Engineer: The target is a DUF3293 domain-containing protein from Acetobacteraceae: MPSAMDRGYRISRYAAGPVAARIGEPSPSADAWMAEHRAASLILITAWNPMSRPMPRRWNEEAHRRLLRALKGRPVAEGWSGNGPWQEWTIATPGGVRLGRRLCRIFRQRAFVLLRRNRRTLLVYS

The starting nanobody, numbered sequentially, is: QVQLVESGGGLVQAGGSLRLSCAASGSILSDNNVGWYRQAPGKQRELVAAILITGRTNYADSVKGRFTLSRDNAKNTVYLQMNSLKPEDTAVYYCNVFNRGNYWGQGTQVTVSS

Structure prediction before any mutation:
Amino acid sequence: MPSAMDRGYRISRYAAGPVAARIGEPSPSADAWMAEHRAASLILITAWNPMSRPMPRRWNEEAHRRLLRALKGRPVAEGWSGNGPWQEWTIATPGGVRLGRRLCRIFRQRAFVLLRRNRRTLLVYS
Amino acid sequence: QVQLVESGGGLVQAGGSLRLSCAASGSILSDNNVGWYRQAPGKQRELVAAILITGRTNYADSVKGRFTLSRDNAKNTVYLQMNSLKPEDTAVYYCNVFNRGNYWGQGTQVTVSS
Repeated sequence: MPSAMDRGYRISRYAAGPVAARIGEPSPSADAWMAEHRAASLILITAWNPMSRPMPRRWNEEAHRRLLRALKGRPVAEGWSGNGPWQEWTIATPGGVRLGRRLCRIFRQRAFVLLRRNRRTLLVYS
Repeated sequence: QVQLVESGGGLVQAGGSLRLSCAASGSILSDNNVGWYRQAPGKQRELVAAILITGRTNYADSVKGRFTLSRDNAKNTVYLQMNSLKPEDTAVYYCNVFNRGNYWGQGTQVTVSS
């Protein structure tokens, strides 16, 4: 049986700009965004609430700014992802597992979302 | 069936103000995050501001202090008050709700002349 944390990720809605996705489903909007940027894959990730630990708003906002600086020069879309009252500022950027795991290590995130063209949305644990 | 209708755009001089509205054909604005995005020609659609299901508001750094979100649940409407407008704010503005589906309005044009 999946853990409560794993289930939380899987029922969440992930959104960043035009990109909208749910784990286990294809995402036509992500496919279109990847095509626009000539990318084979994209990731969605947050810098908010490291290790799923709620942090103060100002701390989370600064963490998001650090994430944007780390991605300076890359295409980035922004939005909000989560379930119910748990909502996190989220970015999408072209990239694969290597980038996703690196950002999770830097920002102490348990997982990121991976999309590849015409494939189901994956949750990847770091 | 969800319909989102943006209004309130127009032409304004730099330094001026506009108030955008996003009206919904139901109560989905009170039960979901509502985002405002904008897109200038040749550019990617970018997040401007969001009002979350909890009532908290969040703003892109480029508009913080100038733009204010509010929600009127009785009217099923979210407002974006835009003050101290700059030519760089010129874009089509869209509201967005993502729940069962990903819903966008058709957009309202904002043009800020220098």

Analyst: All structures and binding outcomes here are computational predictions, not measurements.

Engineer: Take R56E/F98Y/N99Q. In the binder's CDR2, Arg56 grazes target Arg57. In CDR3, Phe98 rests on target Arg13, Tyr14, Ala15 and Ala20, while Asn99 makes backbone hydrogen bonds with target Arg13 and Arg22. Is this variant a weaker or stronger partner?

Analyst: Far weaker, the model suggests. No reliable binding pose emerges, and no single change can be blamed.

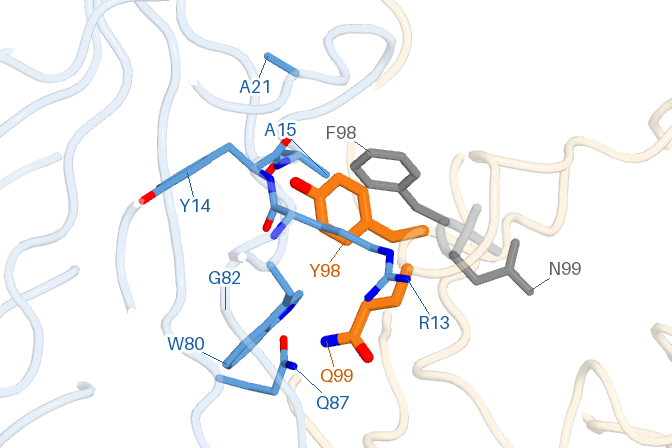
F98Y/N99Q overlaid on the earlier pose near target Arg13, Tyr14 and Ala15, with old side chains gray, new ones orange and target residues blue. Each close-up shows one of several predicted models, with close polar atoms joined by dashes; the text goes by what most predictions agree on, which may be fewer bonds.

Engineer: In CDR2, Leu52 and Asn58 both lie against target Trp80. Where does L52F/N58Q/N99W stand relative to the current lead, our starting design?

Analyst: Far behind in predicted binding, with no dependable pose. All three side chains grow, so crowding is possible.

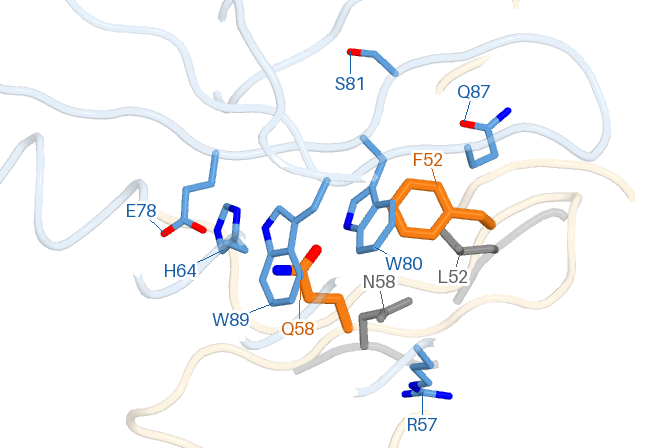
L52F/N58Q overlaid on the earlier pose near target Trp80, Gln87 and Trp89.

Engineer: Asn33 in CDR1 touches and hydrogen-bonds to target Gln87. How would binding shift with N33L?

Analyst: It would likely weaken sharply, and the pose becomes uncertain. Leucine's side chain cannot hydrogen-bond, which may matter here.

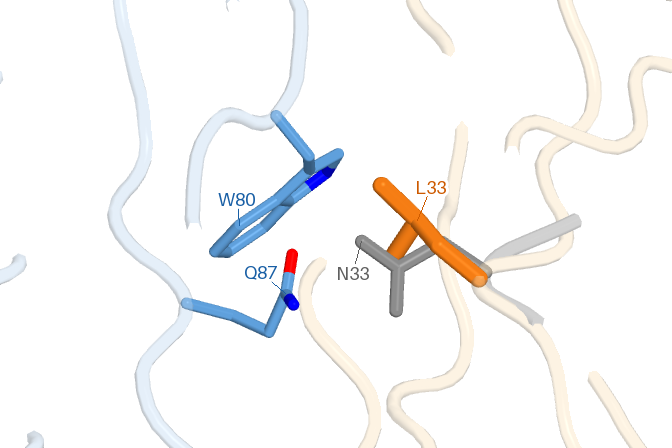
N33L beside target Trp80 and Gln87.

Engineer: Ile53 in CDR2 skims target Gly84, Pro85 and Gln87. Does L52I/I53V/N99L, which also alters the Trp80 and arginine contacts, strengthen or weaken the complex?

Analyst: It weakens it greatly in the prediction. Without a trustworthy pose, the three effects cannot be separated.

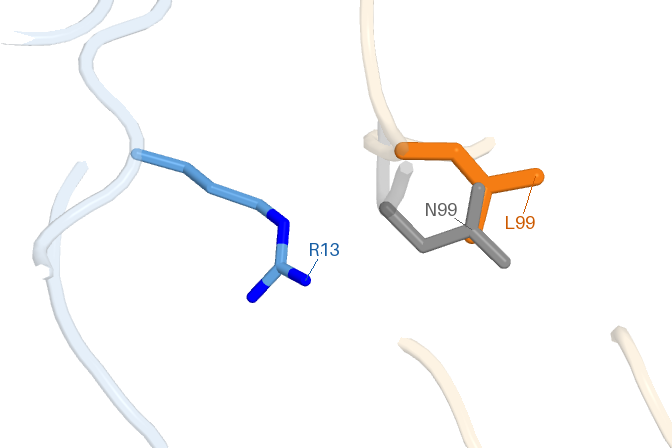
N99L overlaid on the earlier pose near target Arg13.

Engineer: Suppose someone swapped in L52N alone, against target Trp80. Would that be an upgrade?

Analyst: No, a large predicted downgrade, with no convincing pose. Polar asparagine probably covers the tryptophan ring less well than leucine.

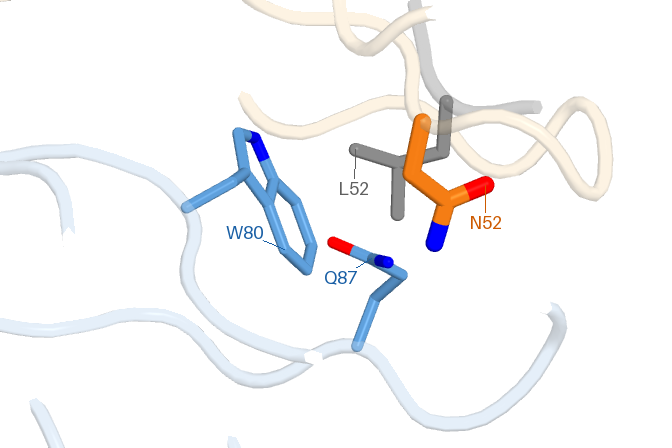
L52N beside target Trp80 and Gln87.

Engineer: The binder's Thr57 in CDR2 makes a backbone hydrogen bond with target Arg57, and Arg100 in CDR3 brushes target Arg13 and Arg22. Does T57P/F98G/R100K improve complementarity?

Analyst: No, predicted binding worsens greatly, leaving the pose unresolved. Proline restricts the backbone and glycine removes Phe98's ring, so either might contribute.

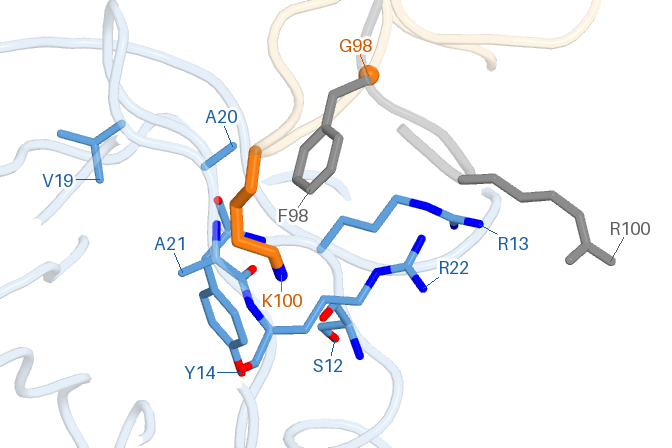
F98G/R100K overlaid on the earlier pose near target Arg13, Tyr14, Ala20 and Arg22.

Engineer: Does N58V, at the other CDR2 contact with target Trp80, make a weaker or stronger partner?

Analyst: Much weaker, it appears, as the model finds no reliable pose. This site may prefer a flat, polar group to a branched hydrocarbon.

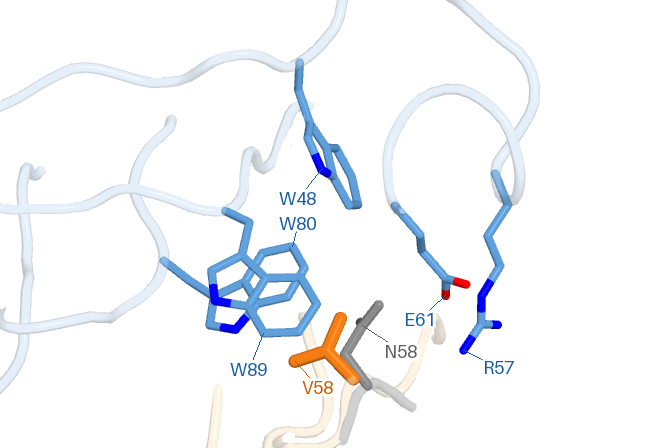
N58V overlaid on the earlier pose near target Trp48, Glu61, Trp80 and Trp89.

Engineer: F98R replaces the ring lying across target Arg13 to Ala15 and Ala20. Where does it stand against the current lead?

Analyst: Far behind, by prediction, and its placement is uncertain. It plausibly sacrifices aromatic packing while bringing positive charge near target Arg13 and Arg22.

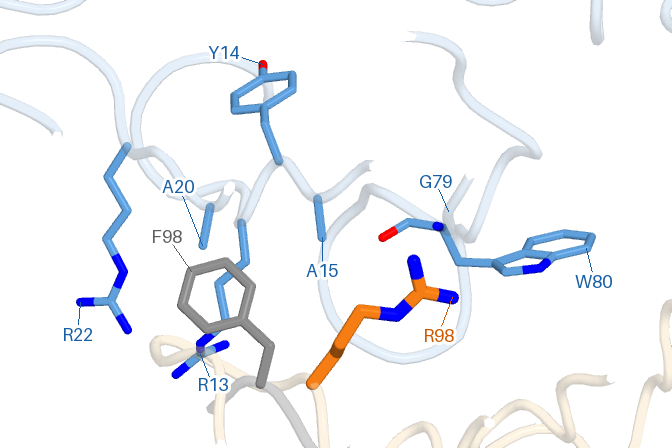
F98R overlaid on the earlier pose near target Arg13, Tyr14, Ala20 and Arg22.

Engineer: How would binding shift with just L52F, against target Trp80?

Analyst: It would probably weaken greatly, with no dependable pose. Since asparagine also fares poorly, leucine's shape seems to matter along with its hydrophobicity.

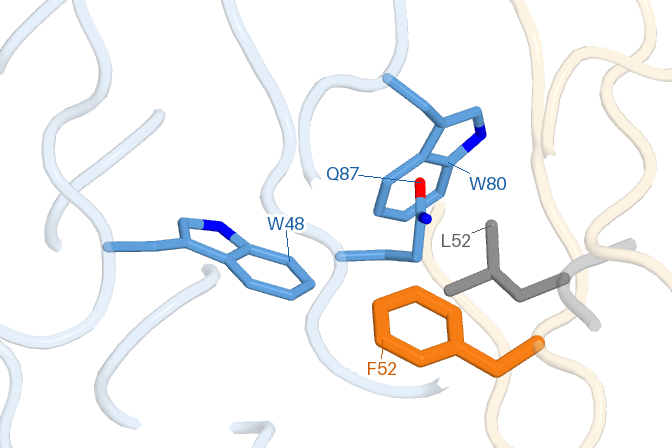
L52F beside target Trp48, Trp80 and Gln87.

Engineer: Does T57E, at the backbone hydrogen bond to target Arg57, strengthen or weaken the complex?

Analyst: It weakens it, according to the model. The backbone bond survives and no salt bridge appears, so the contacts leave the decline unexplained.

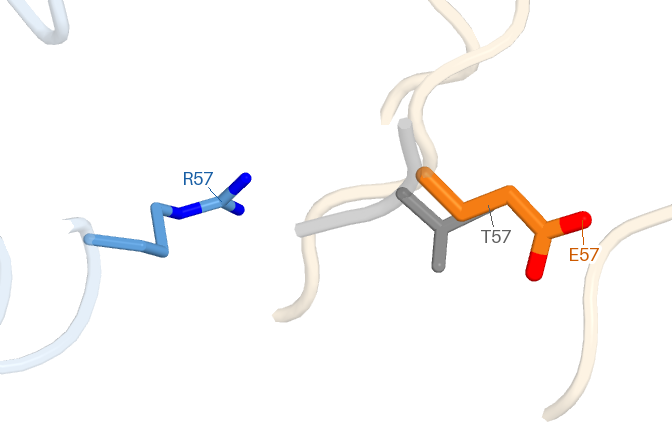
T57E beside target Arg57.

Engineer: Suppose N33V replaced the asparagine bonded to target Gln87. Is that an upgrade?

Analyst: No, a steep predicted downgrade, without a credible pose. Like leucine, valine gives up a hydrogen bond that this design may depend on.

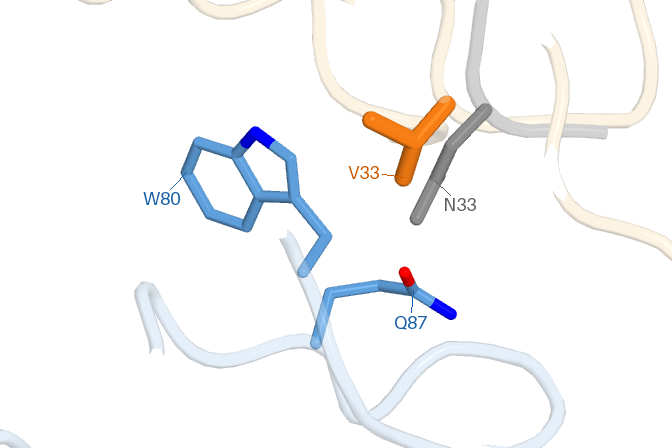
N33V beside target Trp80 and Gln87.

Engineer: Does N99D, at the backbone bonds to target Arg13 and Arg22, improve complementarity?

Analyst: Yes, predicted binding improves, making this the current lead. Asp99 keeps both bonds and adds a salt bridge to Arg13, so a negative charge of asparagine's size likely suits this basic patch. Binder Phe98 gains a backbone bond to Arg13 but leaves target Ala15, and binder Gln44 stops packing against target His37.

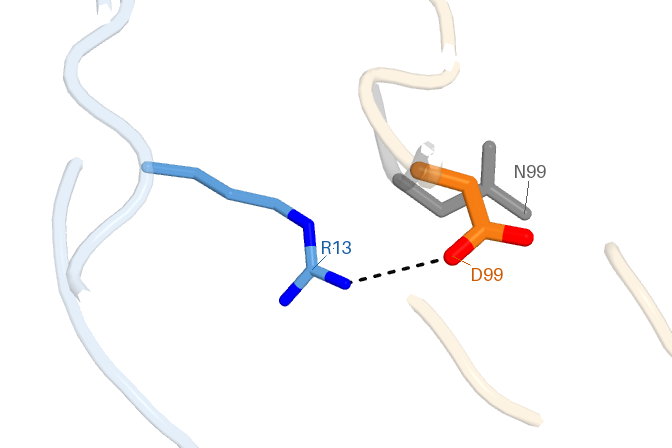
N99D beside target Arg13.

Engineer: Leu52 now touches target Trp80 and Gln87, Phe98 spans target Arg13, Tyr14 and Ala20 to Arg22, and Asp99 holds that salt bridge. Is L52E/F98I/D99L a weaker or stronger partner?

Analyst: Far weaker, it appears, with the pose in doubt. Putting charge against Trp80, removing the ring and losing the salt bridge could each hurt.

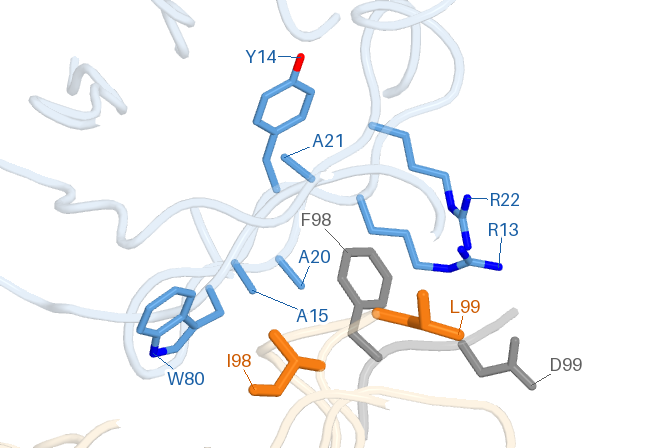
F98I/D99L overlaid on the earlier pose near target Arg13, Tyr14, Ala20 and Arg22.

Engineer: In the current lead, Asn33 hydrogen-bonds to target Gln87, Asn58 bonds to target Arg57 and touches Trp80, and Arg100 has a backbone bond with target Arg22. Where does N33V/N58H/R100K stand?

Analyst: Ahead in predicted binding, so it becomes the current lead. His58 nestles among target Trp48, Arg57, Trp80 and Trp89 and hydrogen-bonds to target Glu61. Val33 meets Trp80 and Gln87, Lys100 keeps the backbone bond, and binder Ile53 settles against target Gly84. This variant cannot apportion credit, but N33V's poor showing alone suggests that context matters.

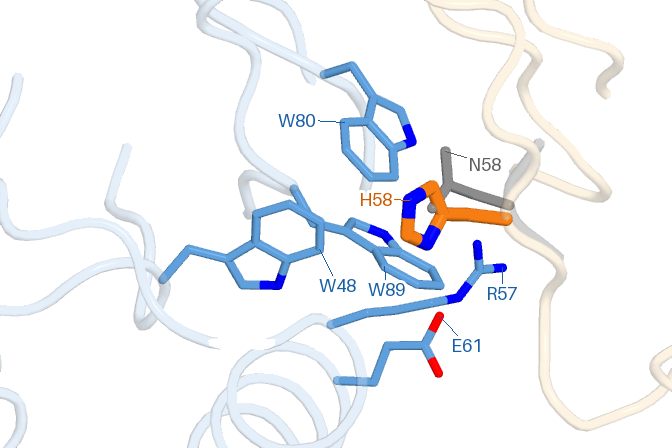
N58H among target Trp48, Arg57, Glu61, Trp80 and Trp89.

Engineer: How would binding shift with L52Y/I53N/F98V, altering the contacts with target Trp80 and Gln87, Gly84, and the Arg13 patch, respectively?

Analyst: It would likely weaken greatly, and no reliable pose is found. That fits earlier results at 52 and 98, without singling out a cause.

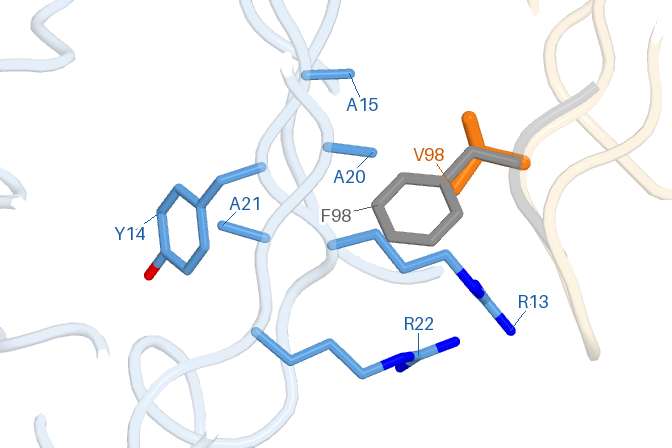
F98V overlaid on the earlier pose near target Arg13, Tyr14, Ala20 and Arg22.

Engineer: H58N restores asparagine where histidine meets the target's three tryptophans, Arg57 and Glu61. Does it strengthen or weaken the complex?

Analyst: It weakens it greatly in the model. Asn58 retains only the Trp80 contact. This isolates His58's importance in the current lead, probably because its ring offers both broad packing and a hydrogen bond.

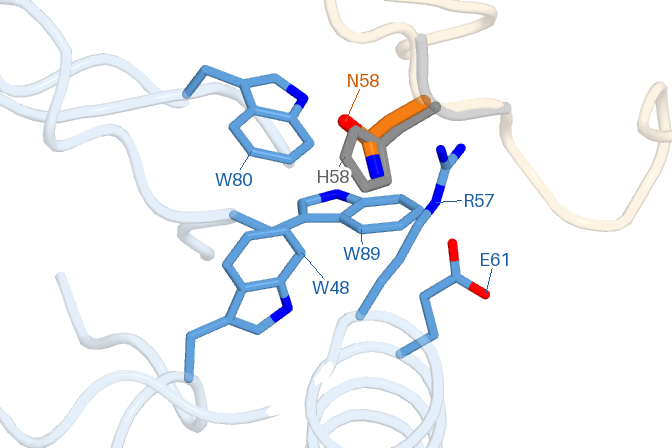
H58N among target Trp48, Arg57, Glu61, Trp80 and Trp89.

Engineer: Asn102 in CDR3 touches target Ala20. Would N102Y be an upgrade?

Analyst: Yes, a predicted upgrade, and it carries forward. Tyr102 covers target Ala15, Gly17, Pro18 and Ala20 and hydrogen-bonds to Gly17's backbone. These small residues likely leave room for a broad ring. Binder Phe98 trades target Ala21 for Ala15, and the gain comes despite Asp99 losing its salt bridge.

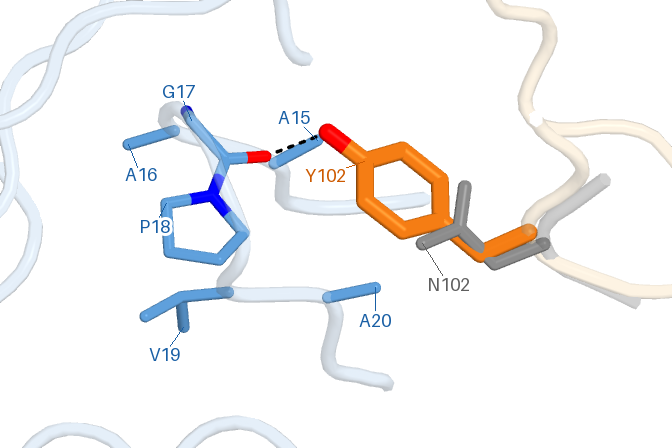
N102Y beside target Ala15, Gly17, Pro18 and Ala20.

Engineer: Which design is best overall?

Analyst: The one carrying N33V/N58H/N99D/R100K/N102Y, with a confidently modelled interface and far better predicted binding than the start: QVQLVESGGGLVQAGGSLRLSCAASGSILSDNVVGWYRQAPGKQRELVAAILITGRTHYADSVKGRFTLSRDNAKNTVYLQMNSLKPEDTAVYYCNVFDKGYYWGQGTQVTVSS

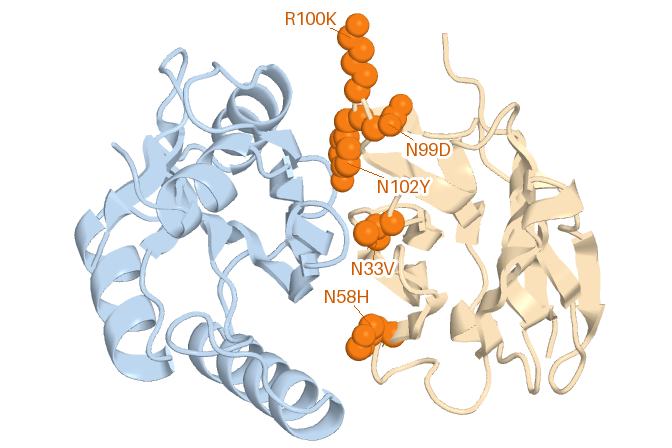
The final complex, with the target pale blue, the binder pale orange and side chains that differ from the start as orange spheres.

Engineer: What does this target want from a binder?

Analyst: The predictions favor covering two patches. Around target Trp80, they favor a medium aliphatic leucine at binder position 52 and histidine's polar ring at 58, reaching target Glu61. Valine at 33 is accommodated in that setting, though not in the starting design.

Along target Arg13 to Arg22, they favor phenylalanine at binder position 98, a small acidic residue at 99 and tyrosine at 102, with backbone bonds from 99 and 100 to the arginines. Framework Tyr37, Leu47, Asp61, Lys64 and Trp104 also contact the target, but their importance is untested.

The predictions argue against asparagine or phenylalanine at 52, glutamate at 57, valine or a return to asparagine at 58, arginine at 98, and removing the hydrogen bond at 33 without other changes.